# Nanobody replacements against a putative Fis-like DNA-binding protein

Target, a putative Fis-like DNA-binding protein from a Pseudomonadales bacterium: MAKKNISKAVRRTVEAYIADMEDQEITDLYELVLKEVEAPMLNSVLRHTGNNQSKTATMLGLSRGTLRKKLRKYRLL

Starting nanobody, numbered sequentially along the chain: QVQLVESGGGSVQAGGSLRLSCAASGQTSKIAVMGWFRQAPGKEREGVAALSRLLGEAYYADSVKGRFTVSLDNAKNTVYLQMNSLKPEDTALYYCAASGLPDLLAFPDTPDTYWGQGTQVTVSA

In silico complex, binder last:
């Protein structure tokens, strides 16, 4: 697909995962989806800014503190 | 805690096939990626293949592309490695790995990575 639609991709991914789990209890789906989105977004912006956390935080609209917390979560510090 | 149990290793002649299995148990709901690493004697451990549990996307080392296929049964928390067209160079101890972070192959040596005990694959000429 030449065009990207993040909303459609998330919906399709979630629906497929639920189907794959059949009758199994699903927990932690929120965090599973969030991890797949946050990590590459942080990586891409960090790469763009040359690992400049201040510029990265500004671009993402996050405080420096919030950015650092997420970077620790994903082992990007 | 997550426990990983591998099976399916063994000896095979070059050109042959093997299928590895790895079942995860315990606190599996937070696992984002499952995959396979291998280590030959005297060499560093290398990533072989991994699969995103949510996305279903597979990643392969260049040396195994086209020959190996990773797959995942989410309902059974089990990852498989189908190894075809095996070469003597594929001889190694194969480890199953699982991570709560999406970049297992890039960051295998973190506290969030769970490892199996390994299963030996031996490919004779």
């Amino acid at each position: 697909m030449a065009k990207k639609n993040i909303s459609k991709a998330v919906r399709r991914t979630v629906e497929a995962y639920i189907a794959d789990m059949e009758d199994q209890e699903i927990t932690d789906l929120y965090e599973l989806v969030l991890k797949e989105v946050e990590a590459p977004m942080l990586n891409s912006v960090l790469r763009h800014t040359g690992n400049n956390q201040s510029k990265t935080a500004t671009m993402l609209g996050l405080s420096r503190g919030t950015l650092r917390k997420k970077l620790r979560k994903y082992r990007l510090l | 805690q997550v426990q990983l149990v591998e099976s399916g290793g063994g000896s095979v002649q070059a050109g042959g096939s093997l299928r590895l299995s790895c079942a995860a148990s315990g606190q599996t709901s937070k696992i984002a990626v499952m995959g396979w690493f291998r280590q030959a004697p005297g060499k560093e451990r290398e990533g072989v293949a991994a699969l995103s549990r949510l996305l279903g996307e597979a990643y392969y080392a260049d040396s195994v592309k086209g020959r190996f296929t990773v797959s995942l049964d989410n309902a059974k928390n089990t990852v498989y490695l189908q190894m075809n067209s095996l070469k003597p160079e594929d001889t190694a101890l194969y480890y199953c790995a699982a991570s709560g972070l999406p970049d297992l192959l890039a960051f295998p040596d973190t506290p969030d990575t769970y490892w199996g005990q390994g299963t030996q694959v031996t490919v004779s000429a």

Every structure and effect described here is computed, not measured.

## Trial 1: R53F and L54Y

How would you characterise the impact of R53F and L54Y on the bound state?

Prediction: The bound state is destabilised.

In the binder's CDR2, R53 only grazes target Y17 and M21, while L54 packs against the target's helical residues T13, Y17, V33 and E36. With two aromatic rings here, no reliable pose emerges. Tyrosine may be too bulky for the leucine's site, though either replacement could be responsible. The starting design remains the parent.

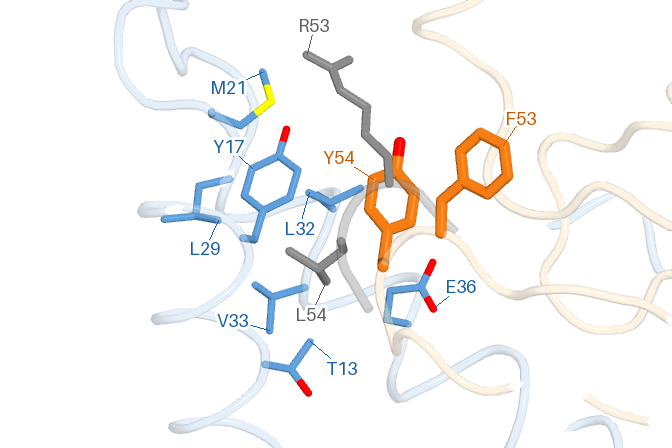
L54Y and R53F near target T13, Y17, M21, V33 and E36, with old side chains gray, new ones orange and target residues blue. The close-ups each come from a single predicted structure, whose polar contacts are dashed; the description keeps to bonds found in a majority of the models.

## Trial 2: I31E and D112S

Could I31E and D112S cost the binder some of its grip on the target?

Prediction: Yes, the grip loosens.

Binder I31, in CDR1, just brushes target L32, and D112, in CDR3, forms a salt bridge with target R75. The variant cannot be placed with confidence. Serine lacks the charge for that bridge, a plausible cause, although a new charge at position 31 may also hurt. Neither replacement is kept.

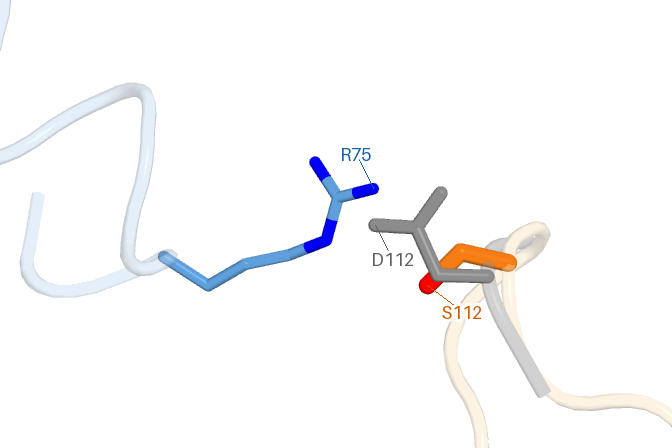
D112S beside target R75, with the variant superimposed on the parent's pose.

## Trial 3: G56R and F107L

Evaluate G56R with F107L: better binder, worse binder, or equivalent?

Prediction: Better binder.

Binder G56, in CDR2, has no lasting contact, whereas arginine reaches target D20 and forms a salt bridge. In CDR3, F107 grazes target R75, and leucine lightly touches both Y74 and R75. Binder P111 also gains packing on R75. The new charge pair is the likeliest explanation, though it is not tested alone. This variant becomes the parent.

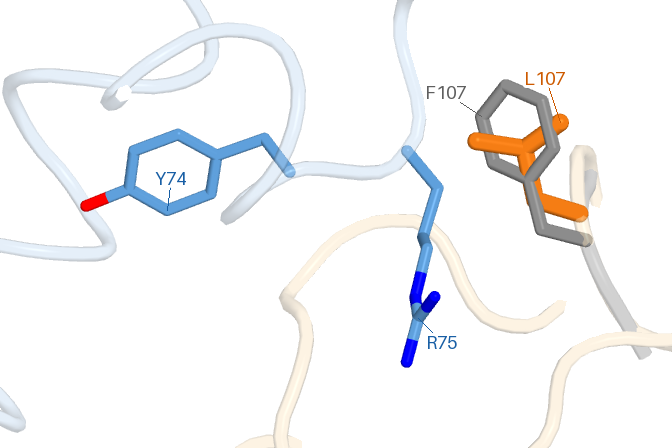
F107L beside target Y74 and R75.

## Trial 4: I31W and S52Y

Is binding gained or reduced with I31W and S52Y?

Prediction: Greatly reduced.

Binder S52, in CDR2, hydrogen-bonds to target E36, while I31 sits at the fringe of target L32. No dependable pose is found with the larger residues. Tyrosine retains a hydroxyl but holds it much farther from the backbone, which may break the bond; tryptophan could also crowd the interface. The parent stays.

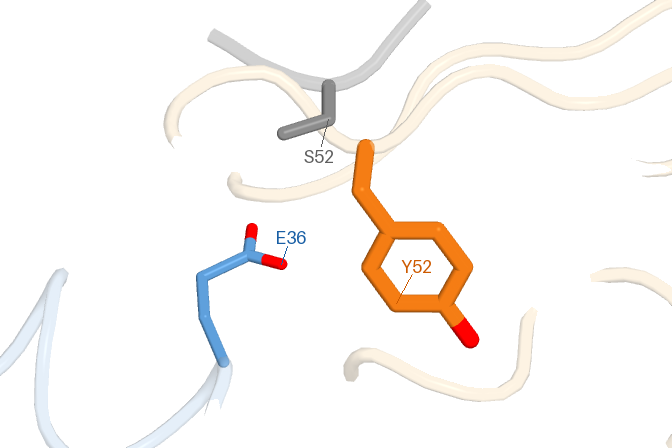
S52Y beside target E36.

## Trial 5: S29H and T110E

How would you describe the impact of S29H and T110E on binding?

Prediction: Negative, most likely.

Binder S29, in CDR1, packs on and hydrogen-bonds to target loop residue D28; histidine keeps only the packing. In CDR3, E110 preserves the threonine's packing on target R75 and adds a salt bridge.

Elsewhere, binder framework residue N74 gains packing on target D20 and M21, and binder A75 shifts from target M21 to E22. Binder P102 and P111 lose their packing on target E36 and R75, respectively. The extra bridge apparently cannot offset the losses, and the pair is dropped.

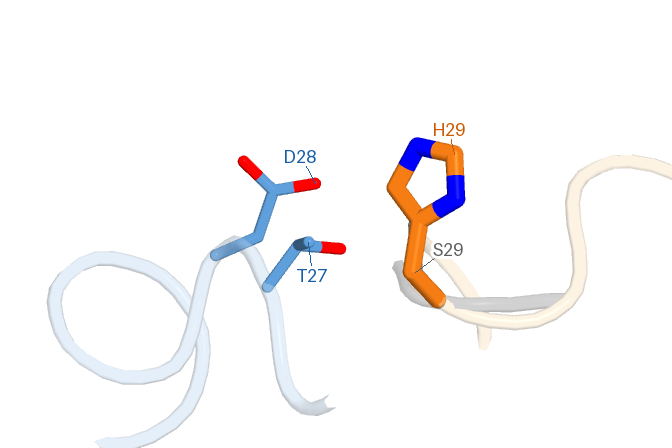
S29H beside target T27 and D28.

## Trial 6: L54W

If the binder carried L54W, would its binding to the target get stronger?

Prediction: No, it would weaken sharply instead.

The binder's leucine nestles among target T13, Y17, V33 and E36, and tryptophan alone is enough to leave the pose uncertain. Both residues are hydrophobic, so the problem is probably fit: a rigid double ring needs more room. The parent keeps L54.

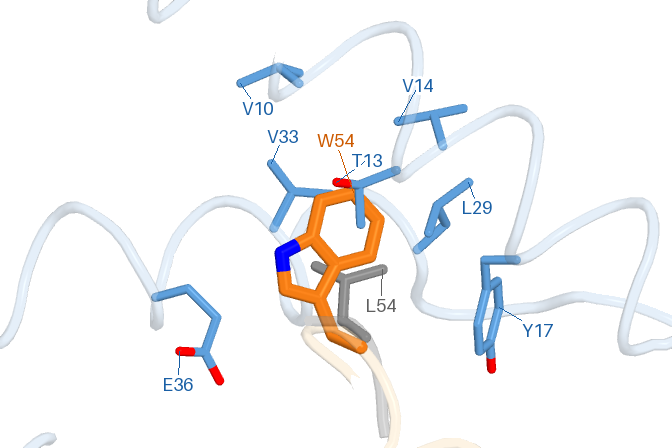
L54W among target V10, T13, V14, Y17, L29, V33 and E36.

## Trial 7: A32V

How would you characterise the impact of A32V on the bound state?

Prediction: The bound state is stabilised.

Binder A32, in CDR1, scarcely reaches target L32 and E36, while valine packs on E36. Its two extra methyl groups plausibly fill a small gap. Nearby, binder K30 gains a salt bridge with target D28 and loses a backbone hydrogen bond to target K35. A32V joins the parent.

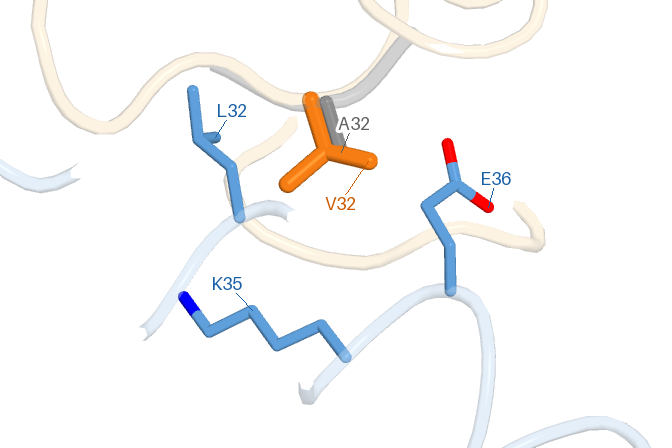
A32V beside target L32, K35 and E36.

## Trial 8: G100F and D103G

Could G100F and D103G cost the binder some of its grip on the target?

Prediction: No, the grip tightens.

Both lie in the binder's CDR3. Position 100 makes a backbone hydrogen bond to target K35 before and after, and G103 gives up the aspartate's faint contact with target N43. Binder L54 adds packing on target L32. These contacts explain little, although moving a flexible glycine may let the loop settle more favorably. Both replacements are carried forward.

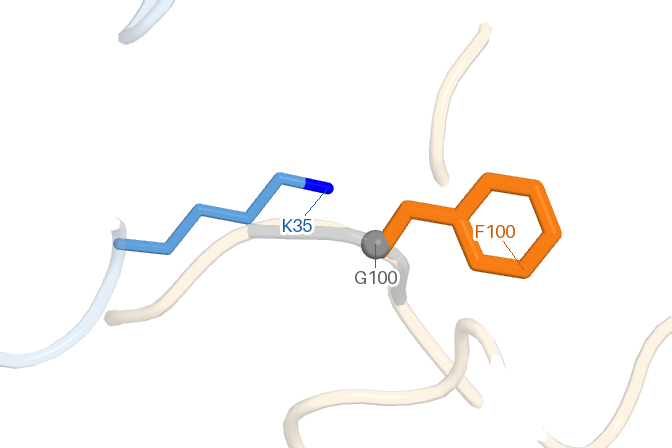
G100F beside target K35.

## Trial 9: R53L

Evaluate R53L: better binder, worse binder, or equivalent?

Prediction: Much worse binder.

Binder R53 makes only glancing contact with target Y17 and M21, yet leucine in its place leaves no convincing pose. The contacts do not account for so large an effect. Arginine may support the shape of CDR2 or complement the acidic target surface nearby. R53 is retained.

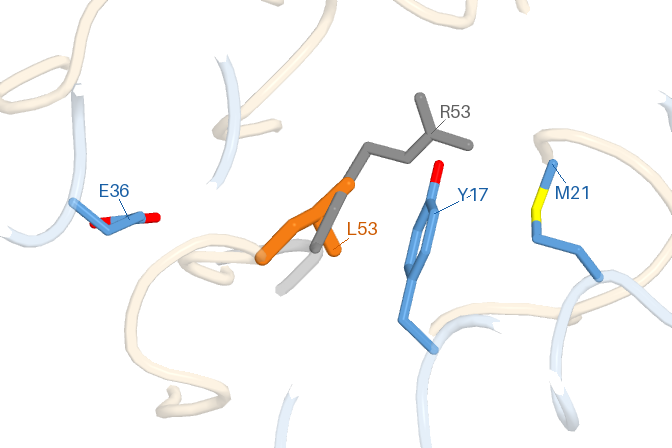
R53L near target Y17, M21 and E36, with the variant superimposed on the parent's pose.

## Trial 10: A106K

Is binding gained or reduced with A106K?

Prediction: Neither; it is essentially unchanged.

At this CDR3 position of the binder, neither alanine nor lysine makes a persistent target contact. The added charge presumably finds no partner, and the parent keeps A106.

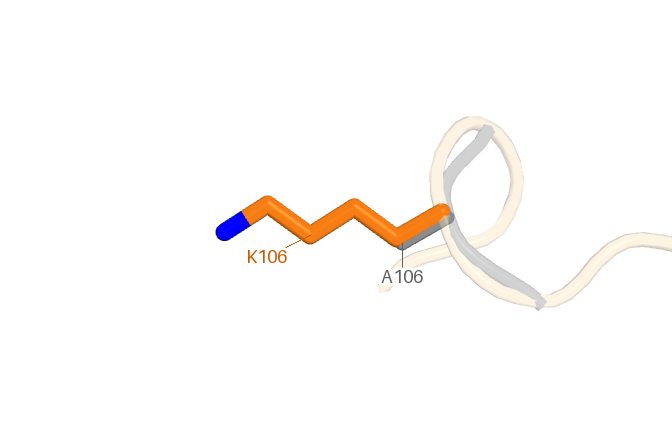
A106K, with no target residue close enough to be drawn.

## Trial 11: L54M and F100R

How would you describe the impact of L54M and F100R on binding?

Prediction: Negative, most likely.

Like leucine, binder M54 packs on target T13, Y17, L32 and E36, but it trades V33 for L29. Binder R100 keeps the backbone bond to target K35. Binder K30 gains a salt bridge with target E31 and binder V32 packs on target K35, while binder S29 loses its hydrogen bond to target T27.

Unbranched methionine may fit less snugly, or arginine may be unwelcome near a positively charged lysine. The pair is not adopted.

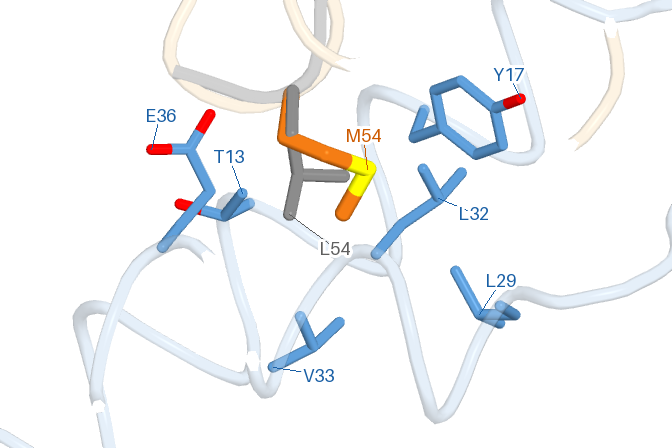
L54M among target T13, Y17, L29, L32, V33 and E36.

## Trial 12: L54T and D112T

If the binder carried L54T and D112T, would its binding to the target get stronger?

Prediction: No, it would become far weaker.

No trustworthy pose remains. Threonine is shorter and more polar than binder L54, so it probably underfills the site around target Y17, L32 and V33. At binder position 112, it cannot form the salt bridge with target R75. Either loss could matter, and the parent stands.

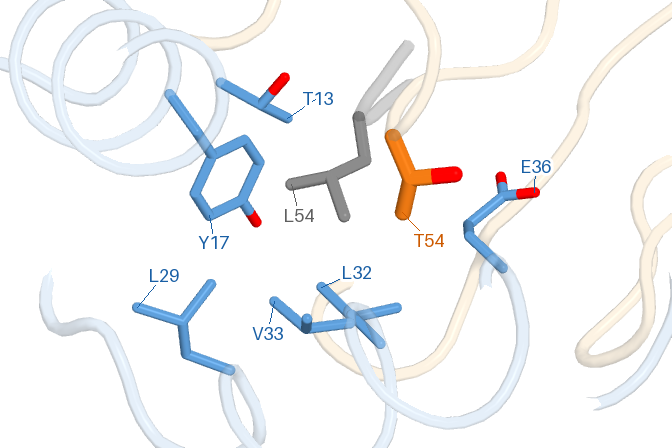
L54T among target T13, Y17, L29, L32, V33 and E36, with the variant superimposed on the parent's pose.

## Trial 13: R56N and L107Q

How would you characterise the impact of R56N and L107Q on the bound state?

Prediction: The bound state is strongly destabilised.

Binder R56 now hydrogen-bonds to the backbone of target A16 as well as pairing with D20. Shorter, neutral asparagine holds neither contact. Binder L107 packs on target R75, which glutamine only skims. Losing the arginine's reach and charge is probably the greater cost. Both replacements are discarded.

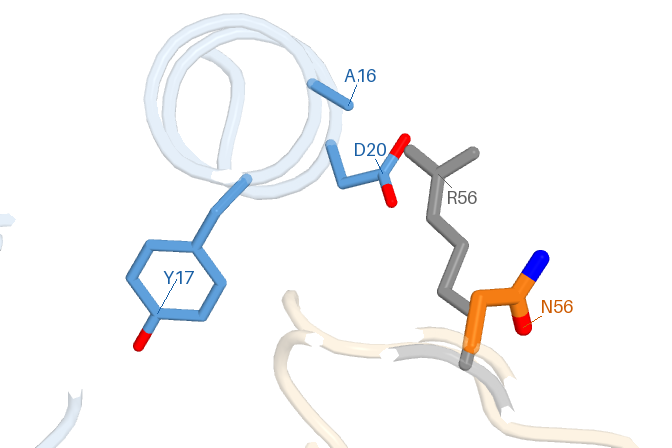
R56N near target A16, Y17 and D20.

## Trial 14: V32W

Could V32W cost the binder some of its grip on the target?

Prediction: Yes, the grip loosens greatly.

Binder V32 rests against target E36, whereas the tryptophan variant has no well-defined pose. Taken with the gain from alanine to valine, this suggests a space that accepts a little extra bulk but not a large ring system. Valine stays.

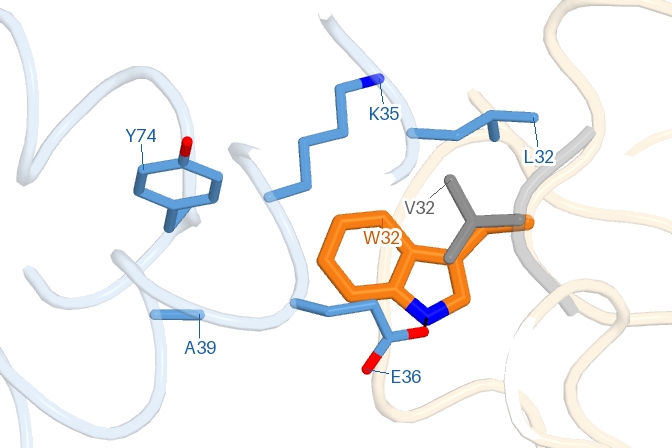
V32W near target L32, K35, E36, A39 and Y74.

## Trial 15: R53K and L55W

Evaluate R53K with L55W: better binder, worse binder, or equivalent?

Prediction: Worse binder.

In the binder's CDR2, K53 still brushes target Y17 but no longer M21. W55 extends the leucine's packing on target E36 to A9 and T13, and binder V32 gains packing on target L32. The broader contact does not explain the decline. Lysine may be an imperfect substitute for arginine despite its charge, or tryptophan may strain the loop. The parent is unchanged.

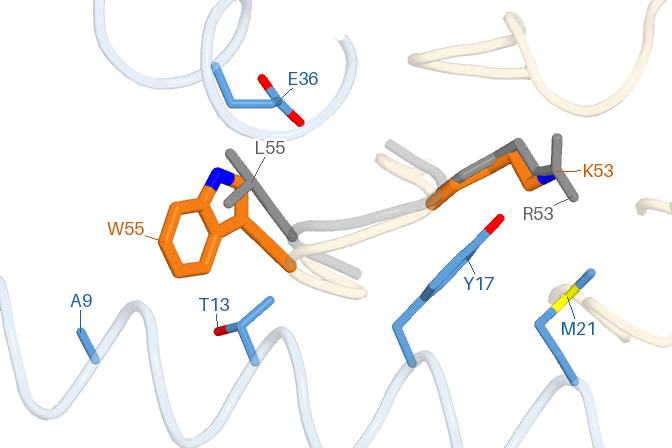
L55W and R53K near target A9, T13, Y17, M21 and E36.

## Trial 16: S29T and L107N

Is binding gained or reduced with S29T and L107N?

Prediction: Neither; it stays about the same.

Binder T29 retains a hydroxyl, along with the serine's hydrogen bonds to target T27 and D28 and its packing on D28. Binder N107 reduces the leucine's packing on target R75 to a light touch. Unless the effects cancel, position 107 tolerates a polar residue, which points to R56N as the main cost in trial 13. Neither replacement is carried forward.

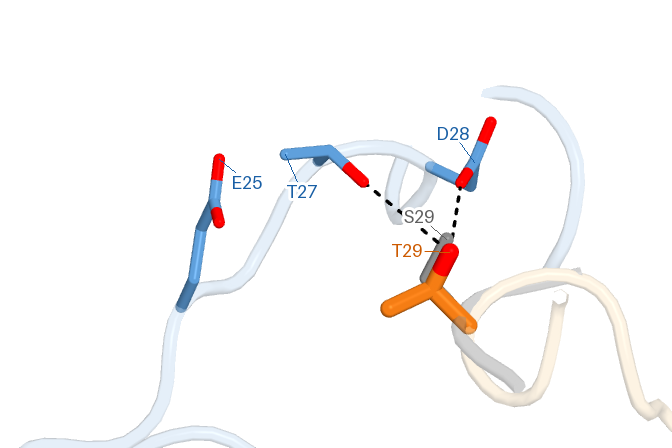
S29T beside target E25, T27 and D28.

## Trial 17: I31V

How would you describe the impact of I31V on binding?

Prediction: Negligible, most likely.

Isoleucine and valine at this CDR1 position of the binder both make only marginal contact with target L32. Valine preserves the branched, hydrophobic character, and the missing carbon seems to contribute little. The parent keeps I31.

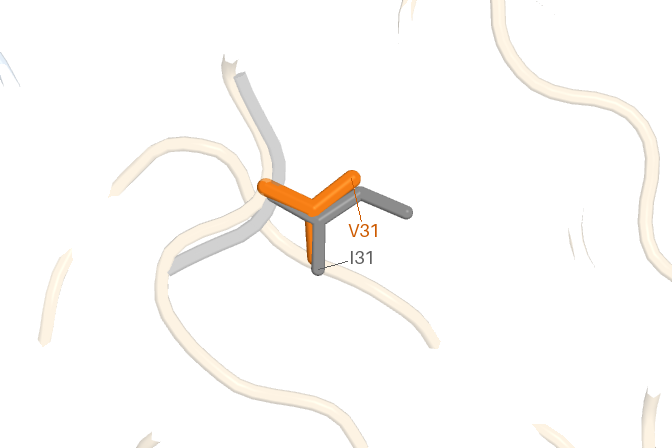
I31V, with no target residue near enough to be drawn.

## The resulting design and the target's preferences

The best design is the variant from trial 8, carrying A32V, G56R, G100F, D103G and F107L. It is predicted to bind far better than the start, with moderate confidence in the modelled interface.

Final sequence: QVQLVESGGGSVQAGGSLRLSCAASGQTSKIVVMGWFRQAPGKEREGVAALSRLLREAYYADSVKGRFTVSLDNAKNTVYLQMNSLKPEDTALYYCAASFLPGLLALPDTPDTYWGQGTQVTVSA

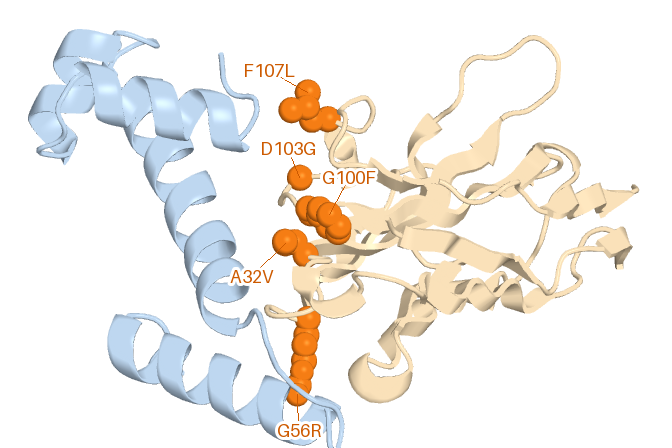
The final complex, with the target pale blue, the binder pale orange and side chains that differ from the start shown as orange spheres.

The predictions favor a medium-sized hydrophobic side chain at binder position 54, where leucine packs among target T13, Y17, L32, V33 and E36. Beside target E36, they favor a compact valine at binder position 32 and a small hydrogen-bond donor, serine, at 52.

Around this core, the favored design matches charges: binder R56 with target D20, binder K30 with target D28, and binder D112 with target R75. Serine or threonine at binder position 29 supplies a hydroxyl for target T27 and D28. The binder's CDR3 holds target K35 through the backbone of position 100, with F100 and G103 favored as a pair. Binder positions 106 and 107 appear more forgiving.

The predictions argue against tryptophan at binder positions 32 and 54, and against replacing binder R53 despite its sparse contacts. Paired replacements also suggest avoiding bulky residues at 52 and loss of charge at 56 or 112.